Nanobody recognition of the cell division protein SepF

An arginine stands between two valines near the C-terminal end of the SepF sequence studied here, a long, charged side chain among small hydrophobic neighbours. It belongs to a site made of β-strands and their adjoining loops.

Target sequence: MADAGHRVPEVLVIVPTSFEEIPHVVQALREYKSVVLNLAAMSPDYTQRTIDFITGGTHAMDGNCERIGEGIFLFTPNCVRVSNQNQTSSV

Starting nanobody sequence: QVQLQQSGGGLVQAGGSLRLSCAASGRTSDIVDVGWFRQAPGKEREFVGGIDLRDDGTTYADSVRGRFTISRDDAKATVYLQMNSLKPEDTAVYYCATIVDYDDGDESVIELIWGQGTQVTVSS

All structures and binding outcomes were predicted by computation, and none was checked by experiment. Residues are numbered sequentially along each chain, with no antibody numbering scheme. Each mutant was made from, and compared with, the best design up to that point, called the working design. At the outset this was the starting nanobody, which could not be placed on SepF with confidence.

1. Scoring of S108P, in the binder's CDR3, placed its predicted binding about level with the working design. Proline removes a hydroxyl and restricts the backbone, but neither version had a dependable position on the target, so no contacts could be compared. S108 was retained.

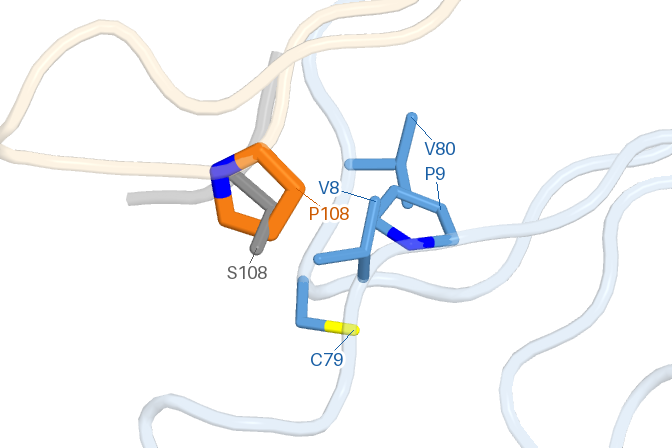
The S108P substitution near target V8, P9, C79 and V80, with the old side chain gray, the new one orange and target residues blue, as in all close-ups. Throughout, dashed lines are the polar contacts of just the one model drawn; the text follows the consensus of the predictions, so the two can differ.

2. With I113L, at the end of CDR3, predicted engagement with the target likely remained steady. The substitution moved a branch point while preserving size and hydrophobicity. The binding mode was still unresolved, and I113 stayed.

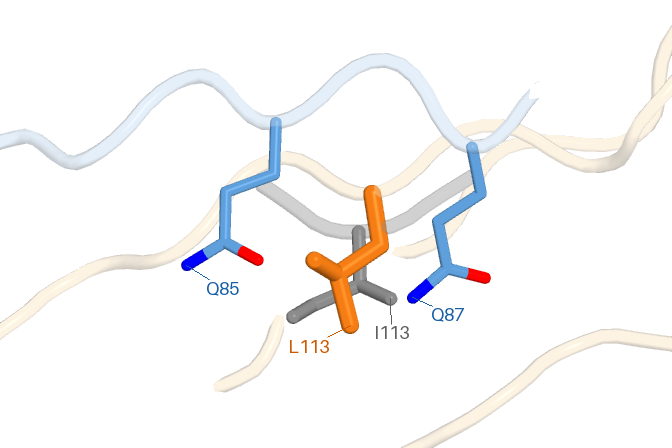
The I113L substitution with target Q85 and Q87.

3. L112S, also in CDR3, weakened predicted binding. Replacing leucine with a small polar residue may have removed useful hydrophobic surface, although neither model was reliable enough to show which contacts were involved. The mutant was set aside.

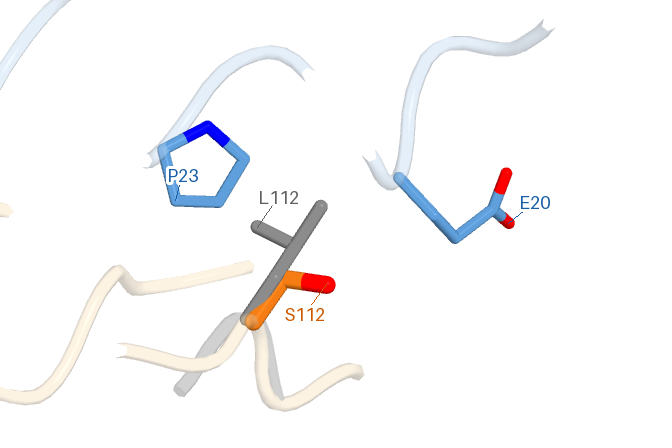
The L112S substitution with target E20 and P23, the old binder overlaid on the new pose.

4. I99L, near the start of CDR3, ranked above the working design in predicted binding. A defined complex now emerged, with the binder's L99 resting against V11 and V36 on the target's strands. Leucine branches one carbon farther from the backbone than isoleucine, and that shape may have fitted the two valines better. This mutant became the working design.

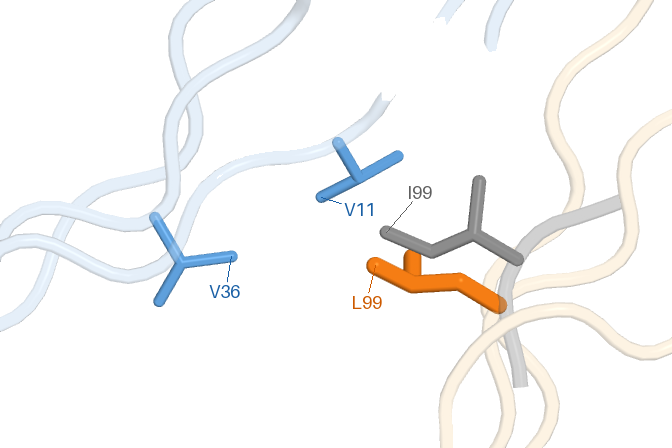
The I99L substitution with target V11 and V36.

5. The D103L mutant's predicted engagement with the target likely intensified. Neither aspartate nor leucine at this CDR3 position made a persistent contact with SepF, but the binder's S108 gained one with target V80. Removing a charge from an acidic loop may have changed how it settled, though the contacts did not establish a cause. L103 was carried forward.

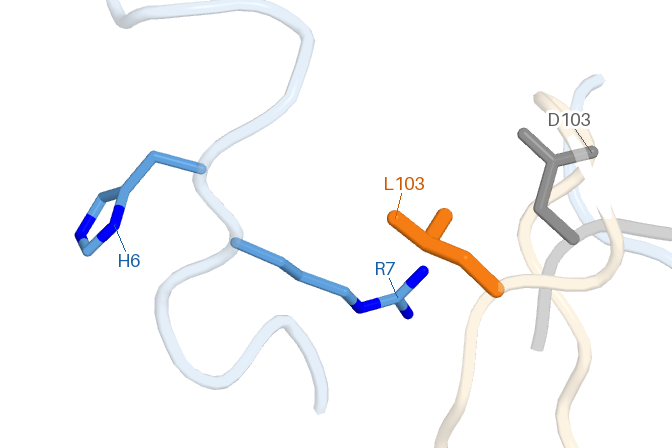
The D103L substitution with target H6 and R7.

6. R54M in CDR2, combined with L99Q and S108Y in CDR3, weakened predicted binding. The binder's R54 had touched target P9 and hydrogen-bonded to the backbone of V11, and methionine kept neither interaction. Q99 only grazed target V11, where leucine had covered both V11 and V36. Y108 added target V8 and P9 to its contact with V80 and kept the backbone hydrogen bond to R81. Elsewhere, the binder's L112 lost its backbone bond to target Q85. The losses plausibly outweighed the tyrosine's added surface, but no single substitution could be blamed, and none was kept.

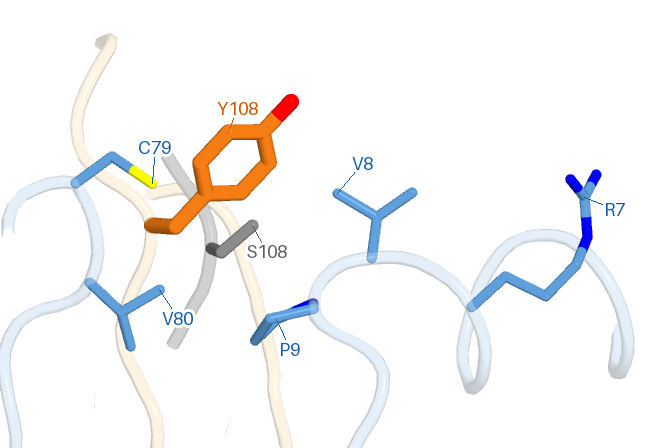
The S108Y substitution with target R7, V8, P9, C79 and V80.

7. Scoring of L99M put its predicted binding below that of the working design. Methionine preserved the contacts with target V11 and V36 and reached L74 as well, while the binder's D101 gained target P9. These additions did not explain the decline. A flexible, unbranched chain may have been costlier to hold in place than leucine, which was retained.

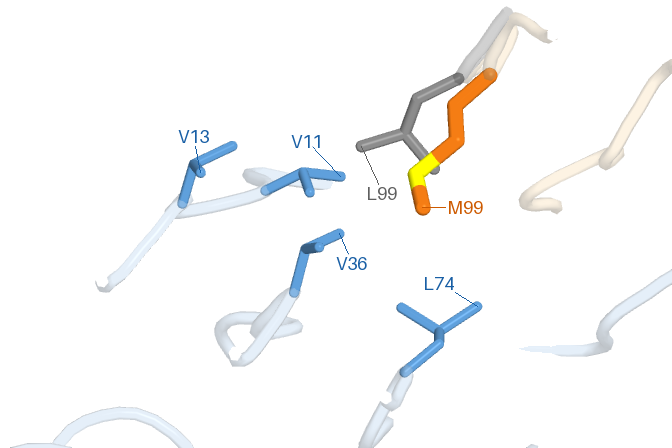
The L99M substitution with target V11, V13, V36 and L74.

8. With I113V, modelled engagement likely held steady. The binder's isoleucine had only brushed target Q85, and the shorter valine made no lasting contact. A side chain so peripheral apparently had little to lose by giving up one carbon. The working design was unchanged.

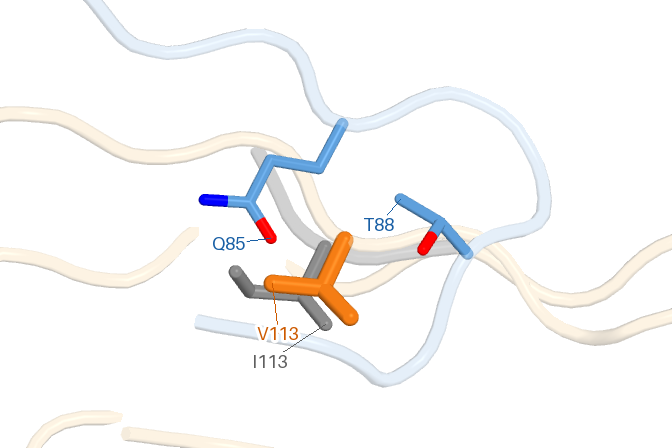
The I113V substitution with target Q85 and T88.

9. I110N, in CDR3, greatly weakened predicted binding. The binder's I110 had lain against target V11 and V80 while its backbone hydrogen-bonded to those of R81 and S83, the pattern of one strand pairing with another. With asparagine, the complex could no longer be modelled confidently. A polar amide was probably a poor partner for the valines, and asparagine also favors strand geometry less than isoleucine does. It was discarded.

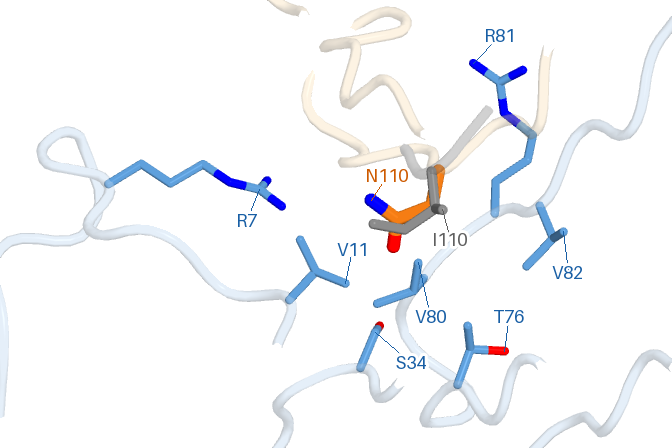
The I110N substitution, overlaid on the earlier design's pose, with target V11, S34, T76, V80 and R81.

10. I110F fell far below the working design in predicted binding. Again the defined binding mode disappeared, so isoleucine's contacts with target V11 and V80 and its backbone pairing had no reliable counterpart. Hydrophobicity alone was evidently insufficient, and the aromatic ring may have been too bulky for the space beside the paired strands. I110 stayed.

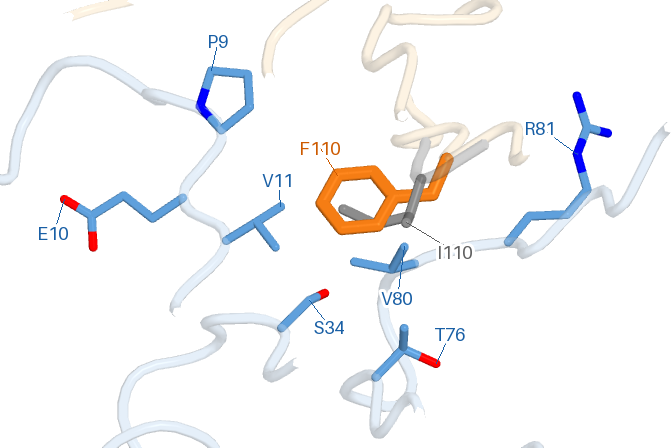
The I110F substitution with target P9, V11, S34, T76, V80 and R81.

11. With D33L, in CDR1, predicted engagement likely grew stronger. Aspartate had touched target V13, whereas leucine reached both V13 and V36. Exchanging a carboxylate for hydrocarbon beside two valines plausibly avoided the cost of stripping water from a charge. CDR3 adjusted too: L112 gained target L74, while L99 lost V36, I110 lost V11 and E111 lost its packing against S83. The mutant became the working design.

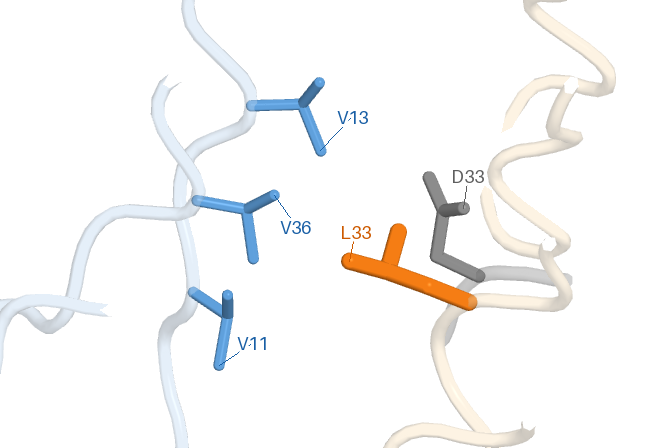
The D33L substitution with target V11, V13 and V36.

12. E107P, in CDR3, left predicted binding essentially unchanged. Proline still lay against target R81 but could not keep glutamate's salt bridge, and the bridge from the binder's D104 to R81 also vanished. Meanwhile, the binder's L103 gained target E10 and V80, and I110 regained V11. Either the new packing compensated or the ion pairs had contributed little. E107 was retained.

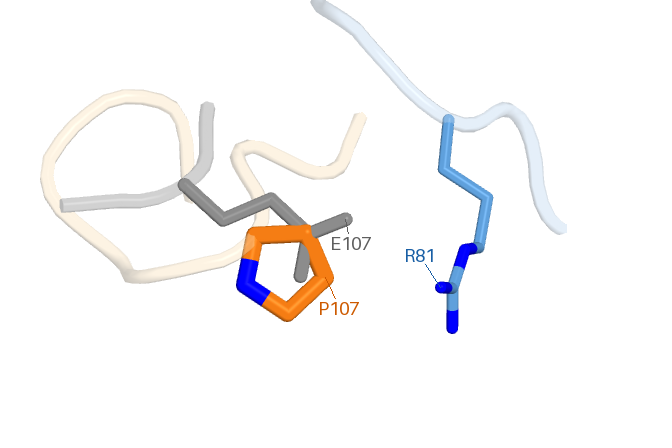
The E107P substitution with target R81.

13. Scoring of L99F placed it below the working design in predicted binding. Leucine had contacted target V11, but the ring met V36 and I68 instead. The binder's L112 shifted from target L74 to I68, and I110 regained V11. The larger side chain seemed to rearrange the hydrophobic cluster unfavorably. As with methionine, reaching new partners was no substitute for leucine's apparent fit, and L99 stayed.

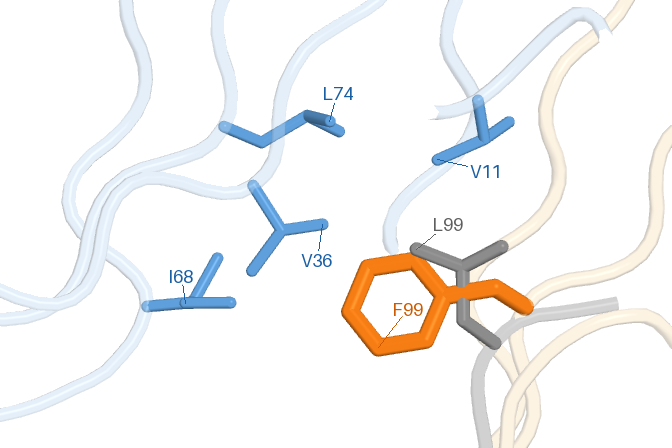
The L99F substitution with target V11, V36, I68 and L74.

14. The I110V mutant's predicted engagement likely stayed the same. Valine kept the contact with target V80 and the backbone bonds to R81 and S83, and added T76. The binder's L99 gained target L74 as L112 moved from L74 to I68. Unlike asparagine and phenylalanine, valine shares isoleucine's compact, β-branched hydrocarbon shape, which probably explained the tolerance. The working design kept I110.

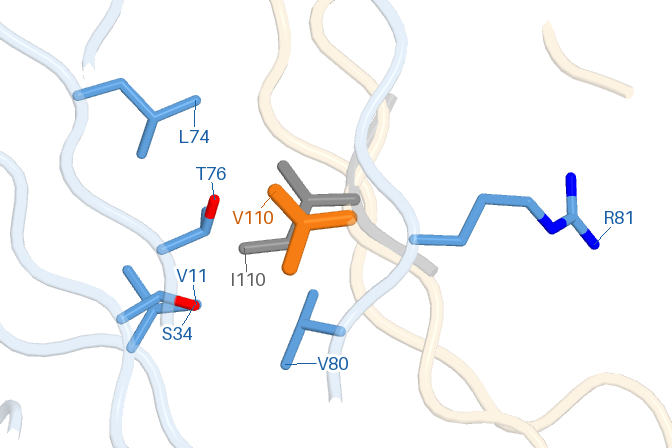
The I110V substitution with target V11, S34, L74, T76, V80 and R81.

15. E107N made no appreciable difference to predicted binding. The binder's glutamate had both lain along target R81 and paired with its charge, while asparagine made only glancing contact. Together with the proline mutant, this suggested that the salt bridge was dispensable, as ion pairs competing with water often are. The substitution was not adopted.

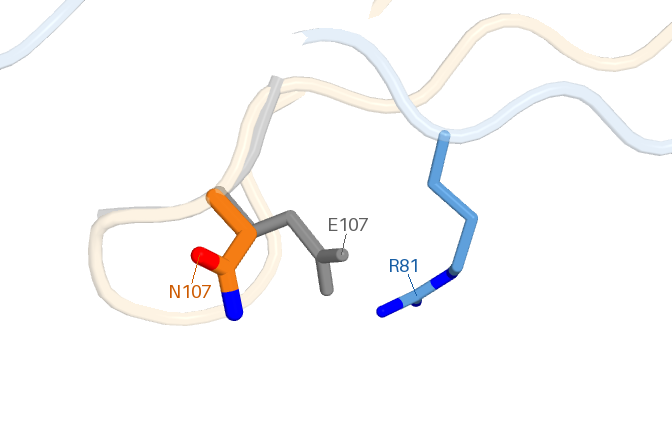
The E107N substitution with target R81.

16. L33T, S108N and I110N together ranked far below the working design in predicted binding. The binder's T33 scarcely reached target V13 and lost V36. N108 kept its backbone bond to target R81 but lost V80. N110 retained V80 and the backbone pairing with R81 and S83, adding a hydrogen bond to target S34, and the binder's L112 gained target I68. Preserved hydrogen bonds were therefore not enough. I110N was a likely contributor, given its effect alone in an earlier design, but the shares could not be separated. All three were discarded.

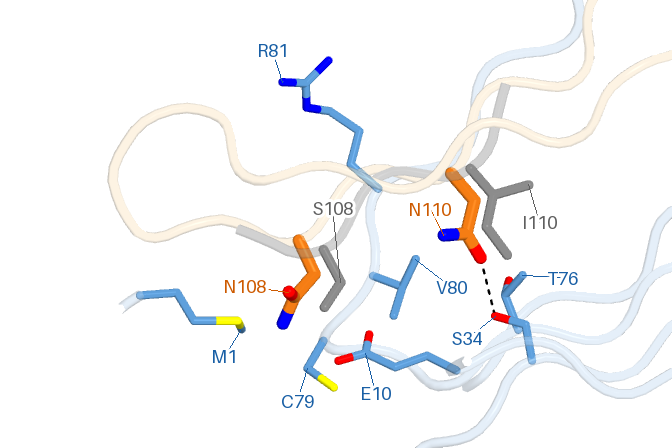
The I110N and S108N substitutions with target S34, T76, C79, V80 and R81.

17. With S108P, E111D and L112I, all in CDR3, predicted engagement likely intensified. P108 exchanged target V80 for G5 and P9 while keeping the backbone bond to R81. D111 hydrogen-bonded to target S83, where glutamate had reached Q85. I112 traded target L74 for I68, preserving its contact with N84 and its backbone bonds to S83 and Q85. The binder's L103 also gained target H6 and V8, and D106 gained H6. Proline may have shaped the loop against SepF's N-terminal segment, and isoleucine may have favored the strand, but none could be credited alone. S108P had been neutral by itself, though in a design with no settled binding mode. All three entered the working design.

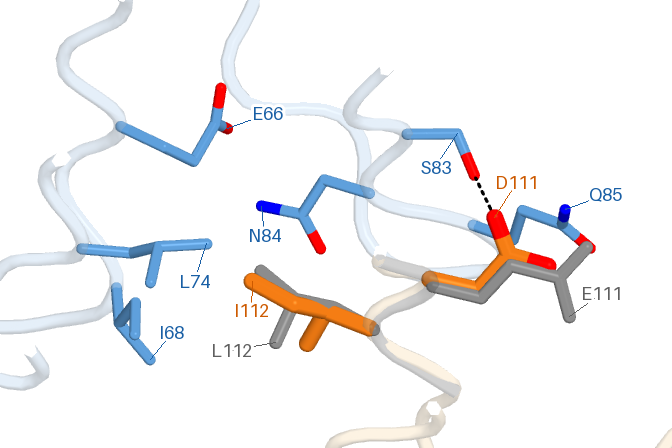
The L112I and E111D substitutions with target E66, I68, L74, S83, N84 and Q85.

18. V109N, in CDR3, left predicted binding about where it was. Valine had rested against target R81, whereas asparagine only skimmed P9, V80 and R81, and the binder's D104 lost its salt bridge to R81. Neighbouring side chains in a strand point to opposite faces, which may explain why position 109 accepted an amide when 110 did not. V109 was retained.

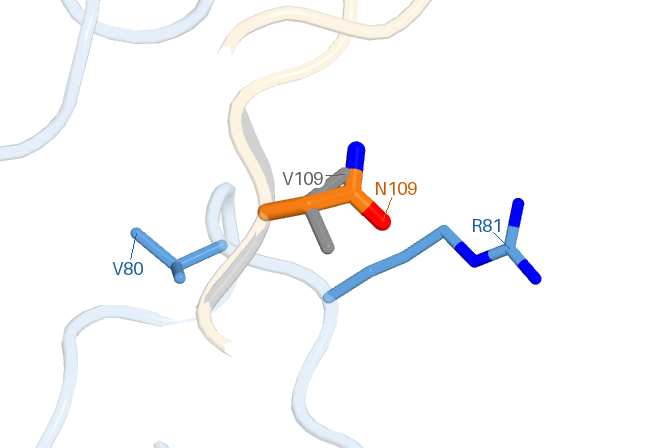
The V109N substitution with target V80 and R81.

The best design overall was mutant 17, which carried D33L, I99L, D103L, S108P, E111D and L112I. Its predicted binding was far better than the starting nanobody's, and its interface was modelled with confidence.

Final nanobody sequence: QVQLQQSGGGLVQAGGSLRLSCAASGRTSDIVLVGWFRQAPGKEREFVGGIDLRDDGTTYADSVRGRFTISRDDAKATVYLQMNSLKPEDTAVYYCATLVDYLDGDEPVIDIIWGQGTQVTVSS

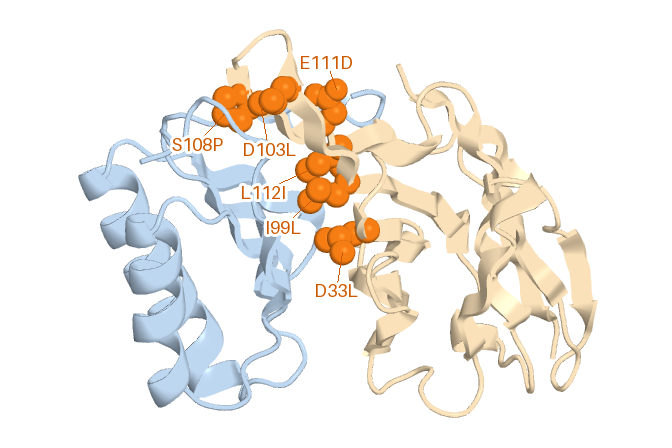
The final complex, with the target pale blue, the binder pale orange and side chains that differ from the start shown as orange spheres.

The predictions favored a binder that laid CDR3 along SepF as an extra strand, with positions 108, 110 and 112 bonding to the backbones of target R81, S83 and Q85. Position 110 needed a compact, β-branched hydrophobe, isoleucine or valine, beside target V80. Leucine was preferred at binder positions 33 and 99, facing the target's V11, V13 and V36 patch. Leucine at 103, a hydrophobe at 112 and, as part of a combination, proline at 108 and aspartate at 111 completed the favored pattern.

In the final model, the binder's R54 bonded to the backbone of target V11. Framework residues F37, F47 and W114 together covered target I68 and I72, and E44 paired with target R67, while E46 sat close to the like charge of target E70. These framework positions were never varied, so their importance remained unknown.

Binder positions 107, 109 and 113 tolerated the changes tried, and the salt bridges to target R81 appeared optional. The predictions argued against asparagine or an aromatic ring at 110, methionine or phenylalanine at 99, serine at 112, and charged or polar side chains against the target's valine patch.